The starting design is an 89-residue minibinder that lays its first strand and first helix against a DUF4157 domain-containing protein from Armatimonadota.

Target sequence: MSWWCALSPDARLDEAITLIATVPGYEAVAAHLRRCTIRYVPTLEDRGQVTRFTGVILIGPEALYQGVVGLAETLVHEEYHTRQHPLLKTHSFWSGVFTRTDVMARYERPAYQAAADFLDSLARTHPEHAEEAQAEAELVRASYTSLYGLDP

Starting binder: QSKRSGDYVSLEIEDVPGVSVKEKILVRRALGRVIREALKDPDSELDITIRSDGIVIIEAIFSDGSRYTEIVKLKGKDYEQLKITVSFQ

Predicted structure:
Amino acid sequence: MSWWCALSPDARLDEAITLIATVPGYEAVAAHLRRCTIRYVPTLEDRGQVTRFTGVILIGPEALYQGVVGLAETLVHEEYHTRQHPLLKTHSFWSGVFTRTDVMARYERPAYQAAADFLDSLARTHPEHAEEAQAEAELVRASYTSLYGLDP
Amino acid sequence: QSKRSGDYVSLEIEDVPGVSVKEKILVRRALGRVIREALKDPDSELDITIRSDGIVIIEAIFSDGSRYTEIVKLKGKDYEQLKITVSFQ
């Protein structure tokens, strides 16, 4: 079976959110994503980000072309950020007690964990995606460890 | 091998024995990054080389001749049968 992404950006996003909705315990996350403003930004450097004060989810080409499982993981990660207070990633909010890297680690850790937990649940509930979801979860955990030196 | 002609890409990667799921994910991620760079220049070209030793070279070649390059090393054999089809939309 070929794995490929022939769909438009909007269709790919819809496919990923639909997949999230099928995973037990993630129906609310999918419903919330359907209410979010999600924009594909072809020049975005990151896989995804959330705008600080308007809460718009931005998706870049790297995330869009990951396939449906990887894109779903990215959307779960960014959905978590939409629920975090926007000042949490601001160095001045922490009164200079923590380094910028420490602040970003505290901001990012729960989003990485939410994404990895989603992938674990997807792997348990969807045999057709299990191998891919397991591989993606390993990569999510490895990425967090590499960037921040800590397990999510 | 593909010339850029639009704002997004249709991508197809054939399922070939000997390439693991994790390796396909890494290739897809690298390709997404190169597409991001290629989309910055409407006159850019995308070039993909799959070598028999398992090296996948993915490049955006910009109108000024400069390049953005991603390299993914694959384990196993039969890499020549891996097909990656890219169409700008």

The binder's strand runs beside the target's N-terminal segment, with binder I13 against target W3. On the binder's helix, V21 and I25 meet the target helix bearing E131 to L139, while R33, R36 and K40 form salt bridges to the target's E62 or E45. All structures and binding changes here are computed, not measured in the lab. Each mutant is made from, and compared with, the best binder so far, called the baseline.

The first mutant carries E14K, and predicted binding is improved. This strand position hardly reaches the target: the glutamate grazes target S2, and the lysine grazes target W3. Elsewhere, binder D7 gains a backbone hydrogen bond to target Y40, and binder L11 meets target W4. Reversing the charge may suit an acidic target, although no direct contact explains the gain. E14K joins the baseline.

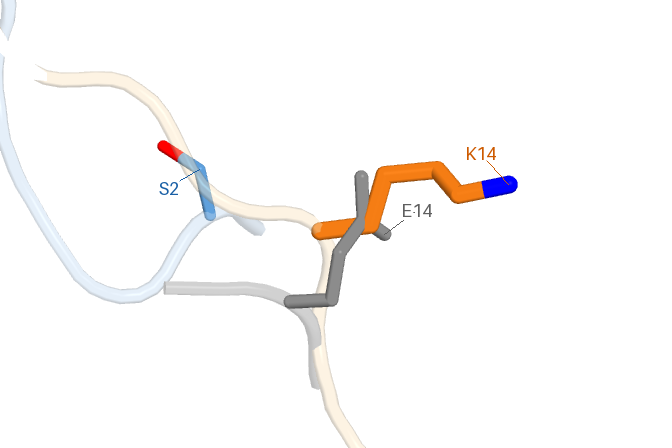
E14K near target S2, with the old side chain in gray, the new one in orange and target residues in blue. Dashes in these pictures mark polar contacts in a single prediction; only those that persist from model to model count as bonds in the text.

D7Y, Y8W and R29P together reduce predicted binding sharply. In the baseline, binder D7 bonds to target Y40, binder Y8 rests on target S8 and P9, and binder R29 pairs with target E136. The mutant cannot be placed reliably, so its contacts are unknown. Proline is a plausible culprit because it disrupts a helix's backbone hydrogen bonding, but its effect is not isolated.

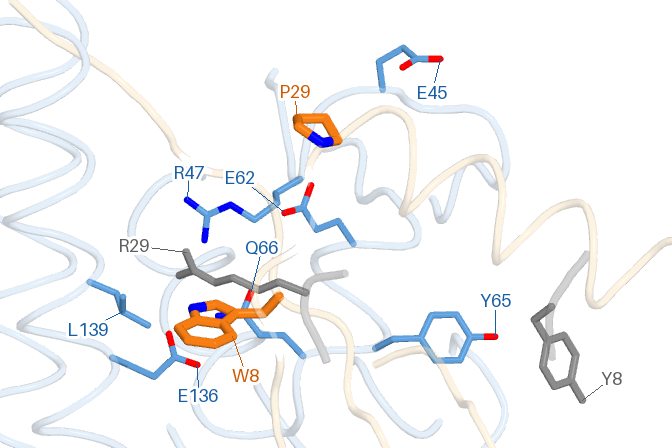
R29P and Y8W overlaid on the earlier pose, with target residues including R47, Q66, E136 and L139.

With V9A, D15E and L26I, the design is far less likely to bind, by the model. Binder V9 gives up its backbone hydrogen bond to target Y65, and binder D15 its hold on target M1 and W3. Position 26 has little contact before or after. The whole binder shifts and loses its bond to target Y40, suggesting a loosened strand, though no single mutation can be blamed.

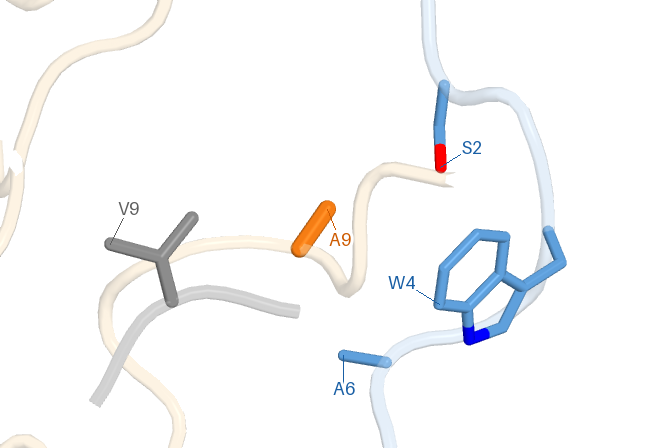
V9A with target S2, W4 and A6, the old binder overlaid on the new pose.

Combining Y8W, S10T and V27I improves predicted binding. The larger ring of binder W8 covers target L7 as well as S8 and P9. Binder T10 lies against target A6, where serine made a hydrogen bond, and I27 loses the valine's contact with target W3 and W4. Binder V9, L11 and E12 pick up contacts with target Y65, W3 and W4, respectively. Better packing along the strand and its loop may explain the gain, and all three mutations are carried forward.

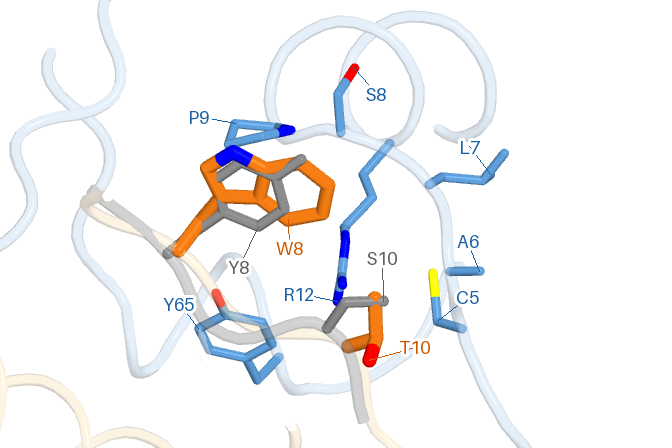
Y8W and S10T beside target A6, L7, S8 and P9.

The mutant with D7I, V9Q and R28V has greatly reduced predicted binding. Binder positions 7 and 9 lose their backbone hydrogen bonds to target Y40, R12 and Y65. Valine at 28 still touches target Q66 but lacks the arginine's salt bridge to target E132. Backbone pairing between binder L11 and target C5 also goes, so the damage probably involves the strand and cannot be pinned on the salt bridge.

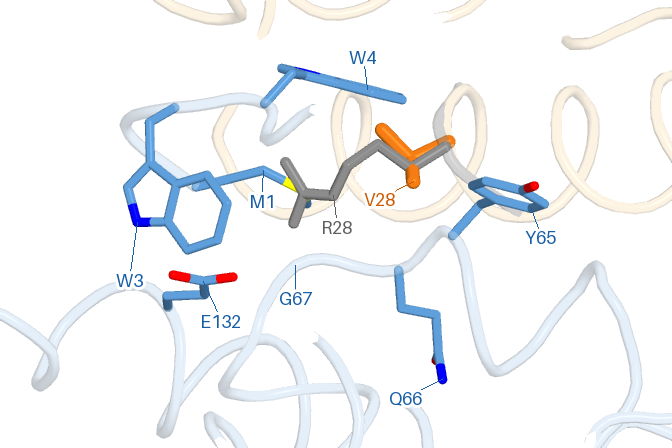
R28V among target W3, Y65, Q66 and E132.

Predicted binding is reduced by D15E, R29H and K40L. Binder position 15 stays on the fringe. Histidine at 29 replaces the salt bridge to target E136 with a hydrogen bond, and leucine at 40 keeps contact with target T43 but cannot pair with target E45. Removing positive charges that face acidic residues is a possible cause, but the three mutations are not separated.

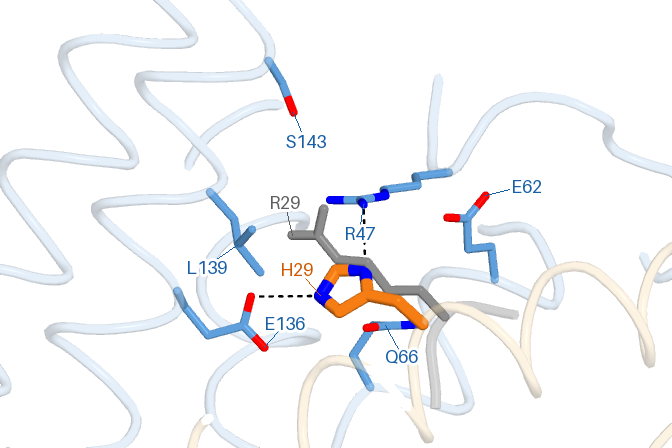
R29H with target R47, Q66, E136 and L139.

I25R alone makes the design much less likely to bind, by the model. The isoleucine nestles among target E132, A135, E136 and L139. Arginine gains a salt bridge to E136 but leaves E132 and A135, and binder I13 loses its backbone bond to target W3. Despite the surrounding glutamates, this site seems to want a compact hydrophobic group, which can pack against the carbon portions of their side chains.

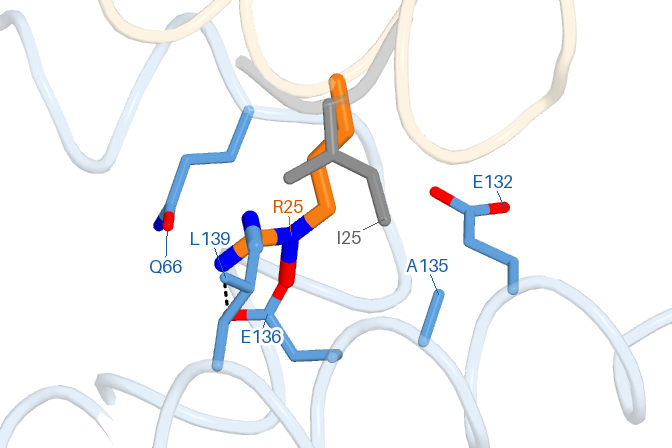
I25R facing target E132, A135, E136 and L139.

I13L reduces predicted binding. Both side chains touch target W3, but only with isoleucine does the binder's backbone hydrogen-bond to that of W3. Binder V9 and L11 also lose packing, on target Y65 and W3 respectively. Isoleucine branches at its beta carbon, which favors an extended backbone, so it may hold the strand in a better shape for pairing.

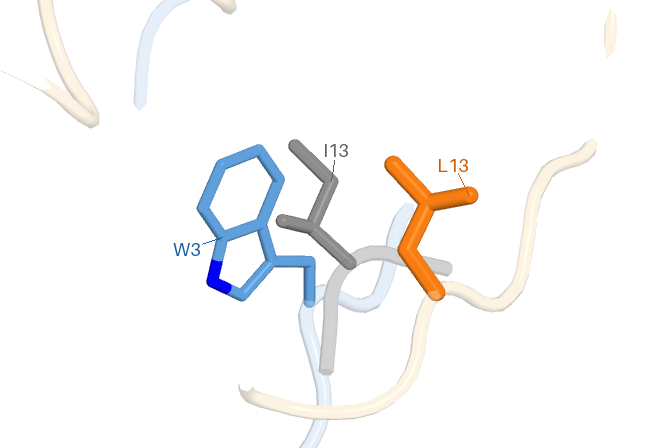
I13L beside target W3.

For L11V, the model makes binding less likely. Valine keeps the leucine's contacts with target W3 and Y65 and its backbone bond to target C5, so the contacts do not explain the result. The shorter side chain may simply fill the space less well.

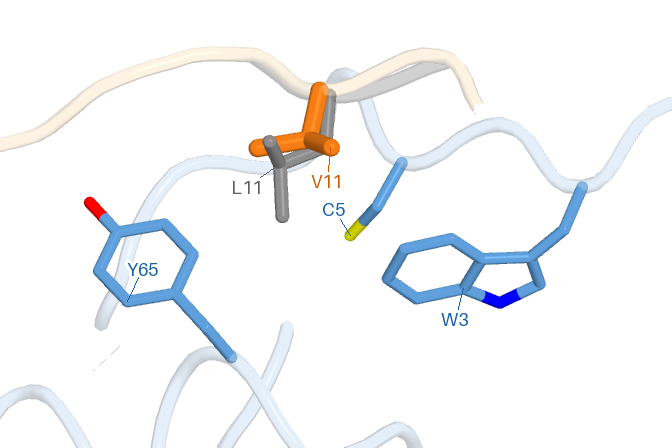
L11V with target W3, C5 and Y65.

R36Q brings a large reduction in predicted binding. The arginine lies across target T43, L44, E45 and P61, engaging both the charge and the backbone of E45. Glutamine bonds instead to the backbone of T43 and L44. Binder F-side neighbors on the helix, L39 and K40, lose their packing on target P42 and T43, which suggests that this end of the helix sits less well against the target loop.

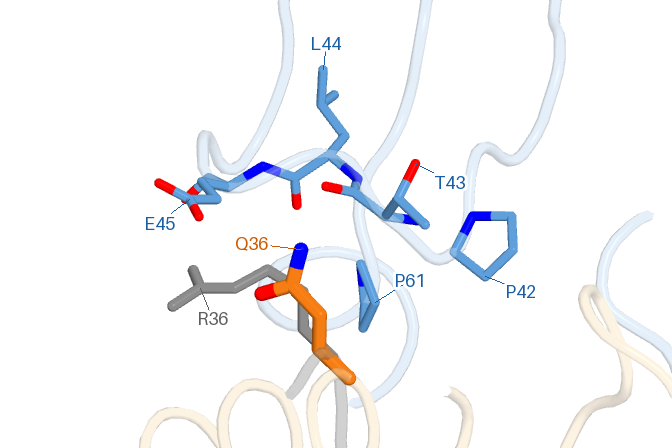
R36Q against target T43, L44, E45 and P61.

With E37D, predicted binding is reduced. Either acid places a negative charge near target E45, so shortening the side chain does not remove the repulsion. More distant contacts disappear, including the hydrogen bond from binder R28 to the backbone of target Q66. Aspartate's weaker preference for helices could be responsible, since the local contacts offer no explanation.

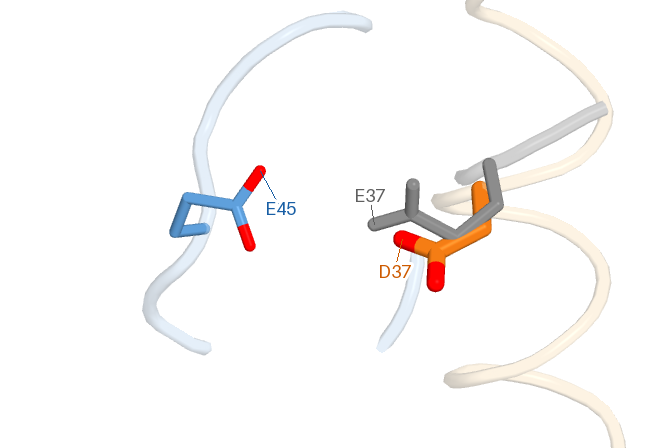
E37D near target E45.

L39F makes the design more likely to bind, by the model. Leucine and phenylalanine both rest on target P42, and binder D7 now also packs against target Y40. Aromatic rings often stack well on proline, so a broader, flatter face may fit this loop better. L39F enters the baseline.

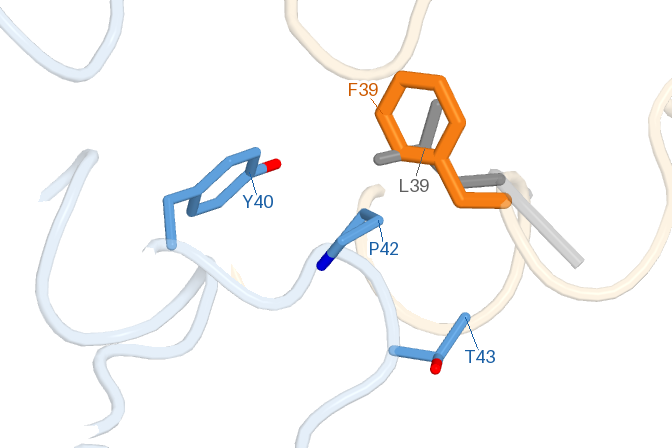
L39F with target Y40, P42 and T43.

R36T leaves predicted binding essentially unchanged. Threonine gives up the salt bridge to target E45 but still touches target T43, E45 and P61, and it bonds to the backbone of L44. Binder R29 gains contacts with target E62 and Q66, and binder I35 with target P61. The arginine's charge therefore seems dispensable here. Glutamine may have fared worse because neighboring packing was lost, although it was also tested without F39. The baseline keeps R36.

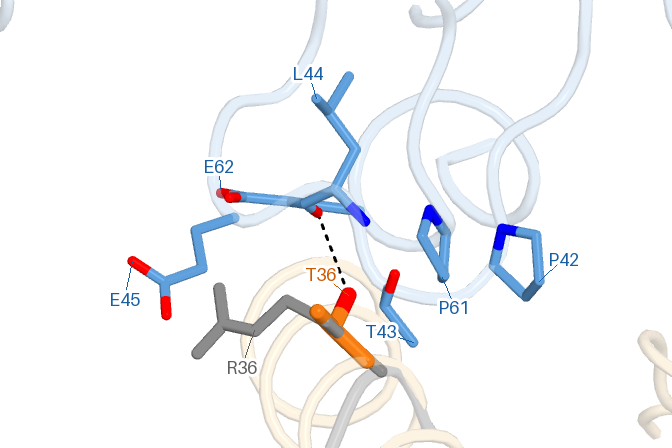
R36T against target T43, L44, E45 and P61.

I13L, now tried on the baseline containing F39, again reduces predicted binding. This time leucine loses both the backbone bond and the packing with target W3, and binder D7 loses its bond to target Y40. The same outcome in two backgrounds strengthens the inference that isoleucine helps keep the strand seated.

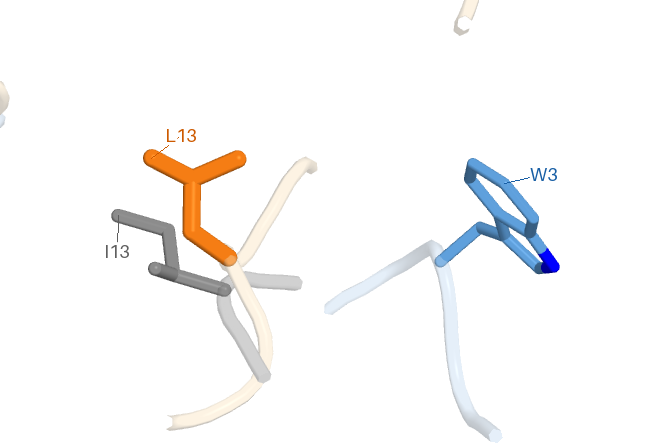
I13L and target W3, in the binder carrying F39.

Predicted binding is about the same with V21L. Either residue lies on target E131 and E132. Binder I25 loses contact with target E132 and A135, while binder R29 gains it with target Q66. The site apparently accommodates the larger side chain without benefiting from it, and V21 stays.

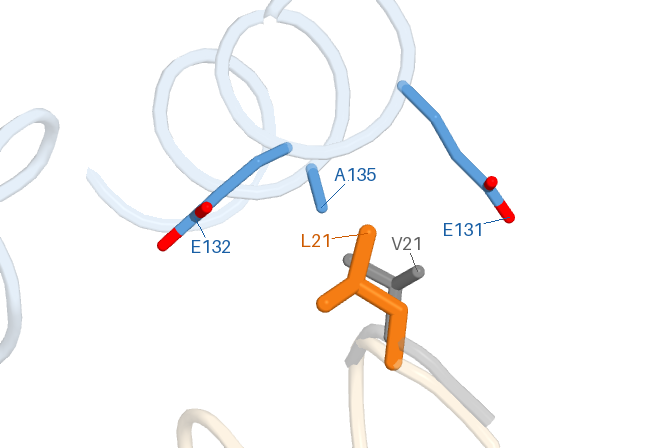
V21L beside target E131, E132 and A135.

R28K makes no clear difference to predicted binding. Lysine preserves the packing on target W3 and Q66 but loses the bond to Q66's backbone and the salt bridge to target E132. A long side chain may be enough here, or a new hydrogen bond from binder R29 to Q66 may compensate. R28 is retained.

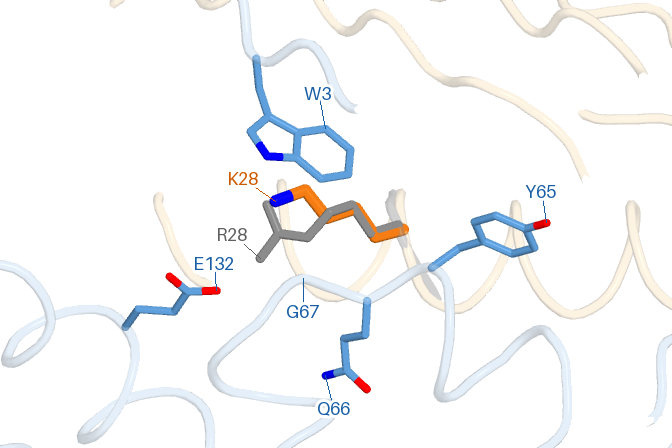
R28K among target W3, Q66 and E132.

After R29Q, the design is about as likely to bind as before, by the model. Arginine pairs with target E136 and touches target L139, but it also sits near the positive target R47. Glutamine only brushes this surface. Losing an attraction and a repulsion together may roughly cancel, and the mutation is not adopted.

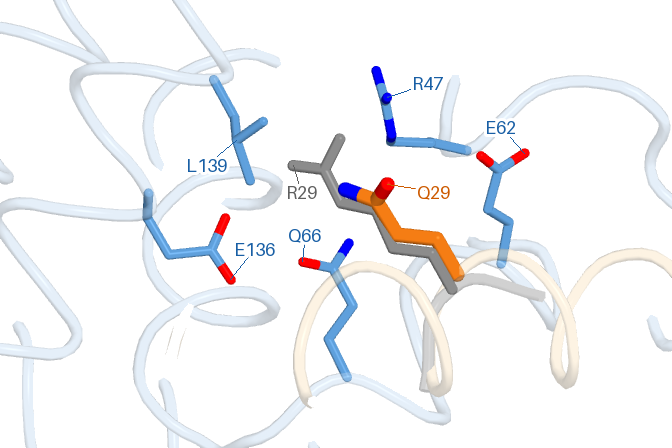
R29Q with target R47, E62, Q66, E136 and L139.

The best design overall carries Y8W, S10T, E14K, V27I and L39F. Its predicted binding is greatly improved over the start, and its interface is modelled with confidence.

Final binder: QSKRSGDWVTLEIKDVPGVSVKEKILIRRALGRVIREAFKDPDSELDITIRSDGIVIIEAIFSDGSRYTEIVKLKGKDYEQLKITVSFQ

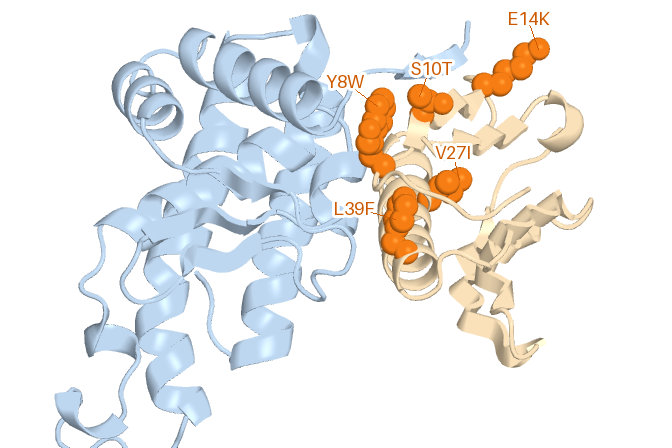
The final complex, with the target in pale blue, the binder in pale orange and side chains that differ from the start as orange spheres.

Against this target, the predictions favor a binder strand paired with the backbone of target W3 and C5. They prefer isoleucine at binder position 13 and leucine at 11, where even conservative replacements cost predicted binding. Binder D7 and V9 add backbone bonds to target Y40, R12 and Y65 and appear worth keeping, though they were changed only in combinations. Lysine is favored over glutamate at 14, and W8, T10 and I27 are favored as a group.

On the binder's helix, the predictions favor a compact hydrophobic residue at 25, against target A135 and L139, and an aromatic ring at 39, against target P42. Other positions are more forgiving, at least one at a time: 21 accepts valine or leucine, 28 arginine or lysine, 29 arginine or glutamine, and 36 arginine or threonine. Binder R33 and K40 complement target E62 and E45, although neither was tested alone. The changes to avoid are arginine at 25, glutamine at 36, aspartate at 37, probably proline within the helix, and anything that pulls the strand away from its partner.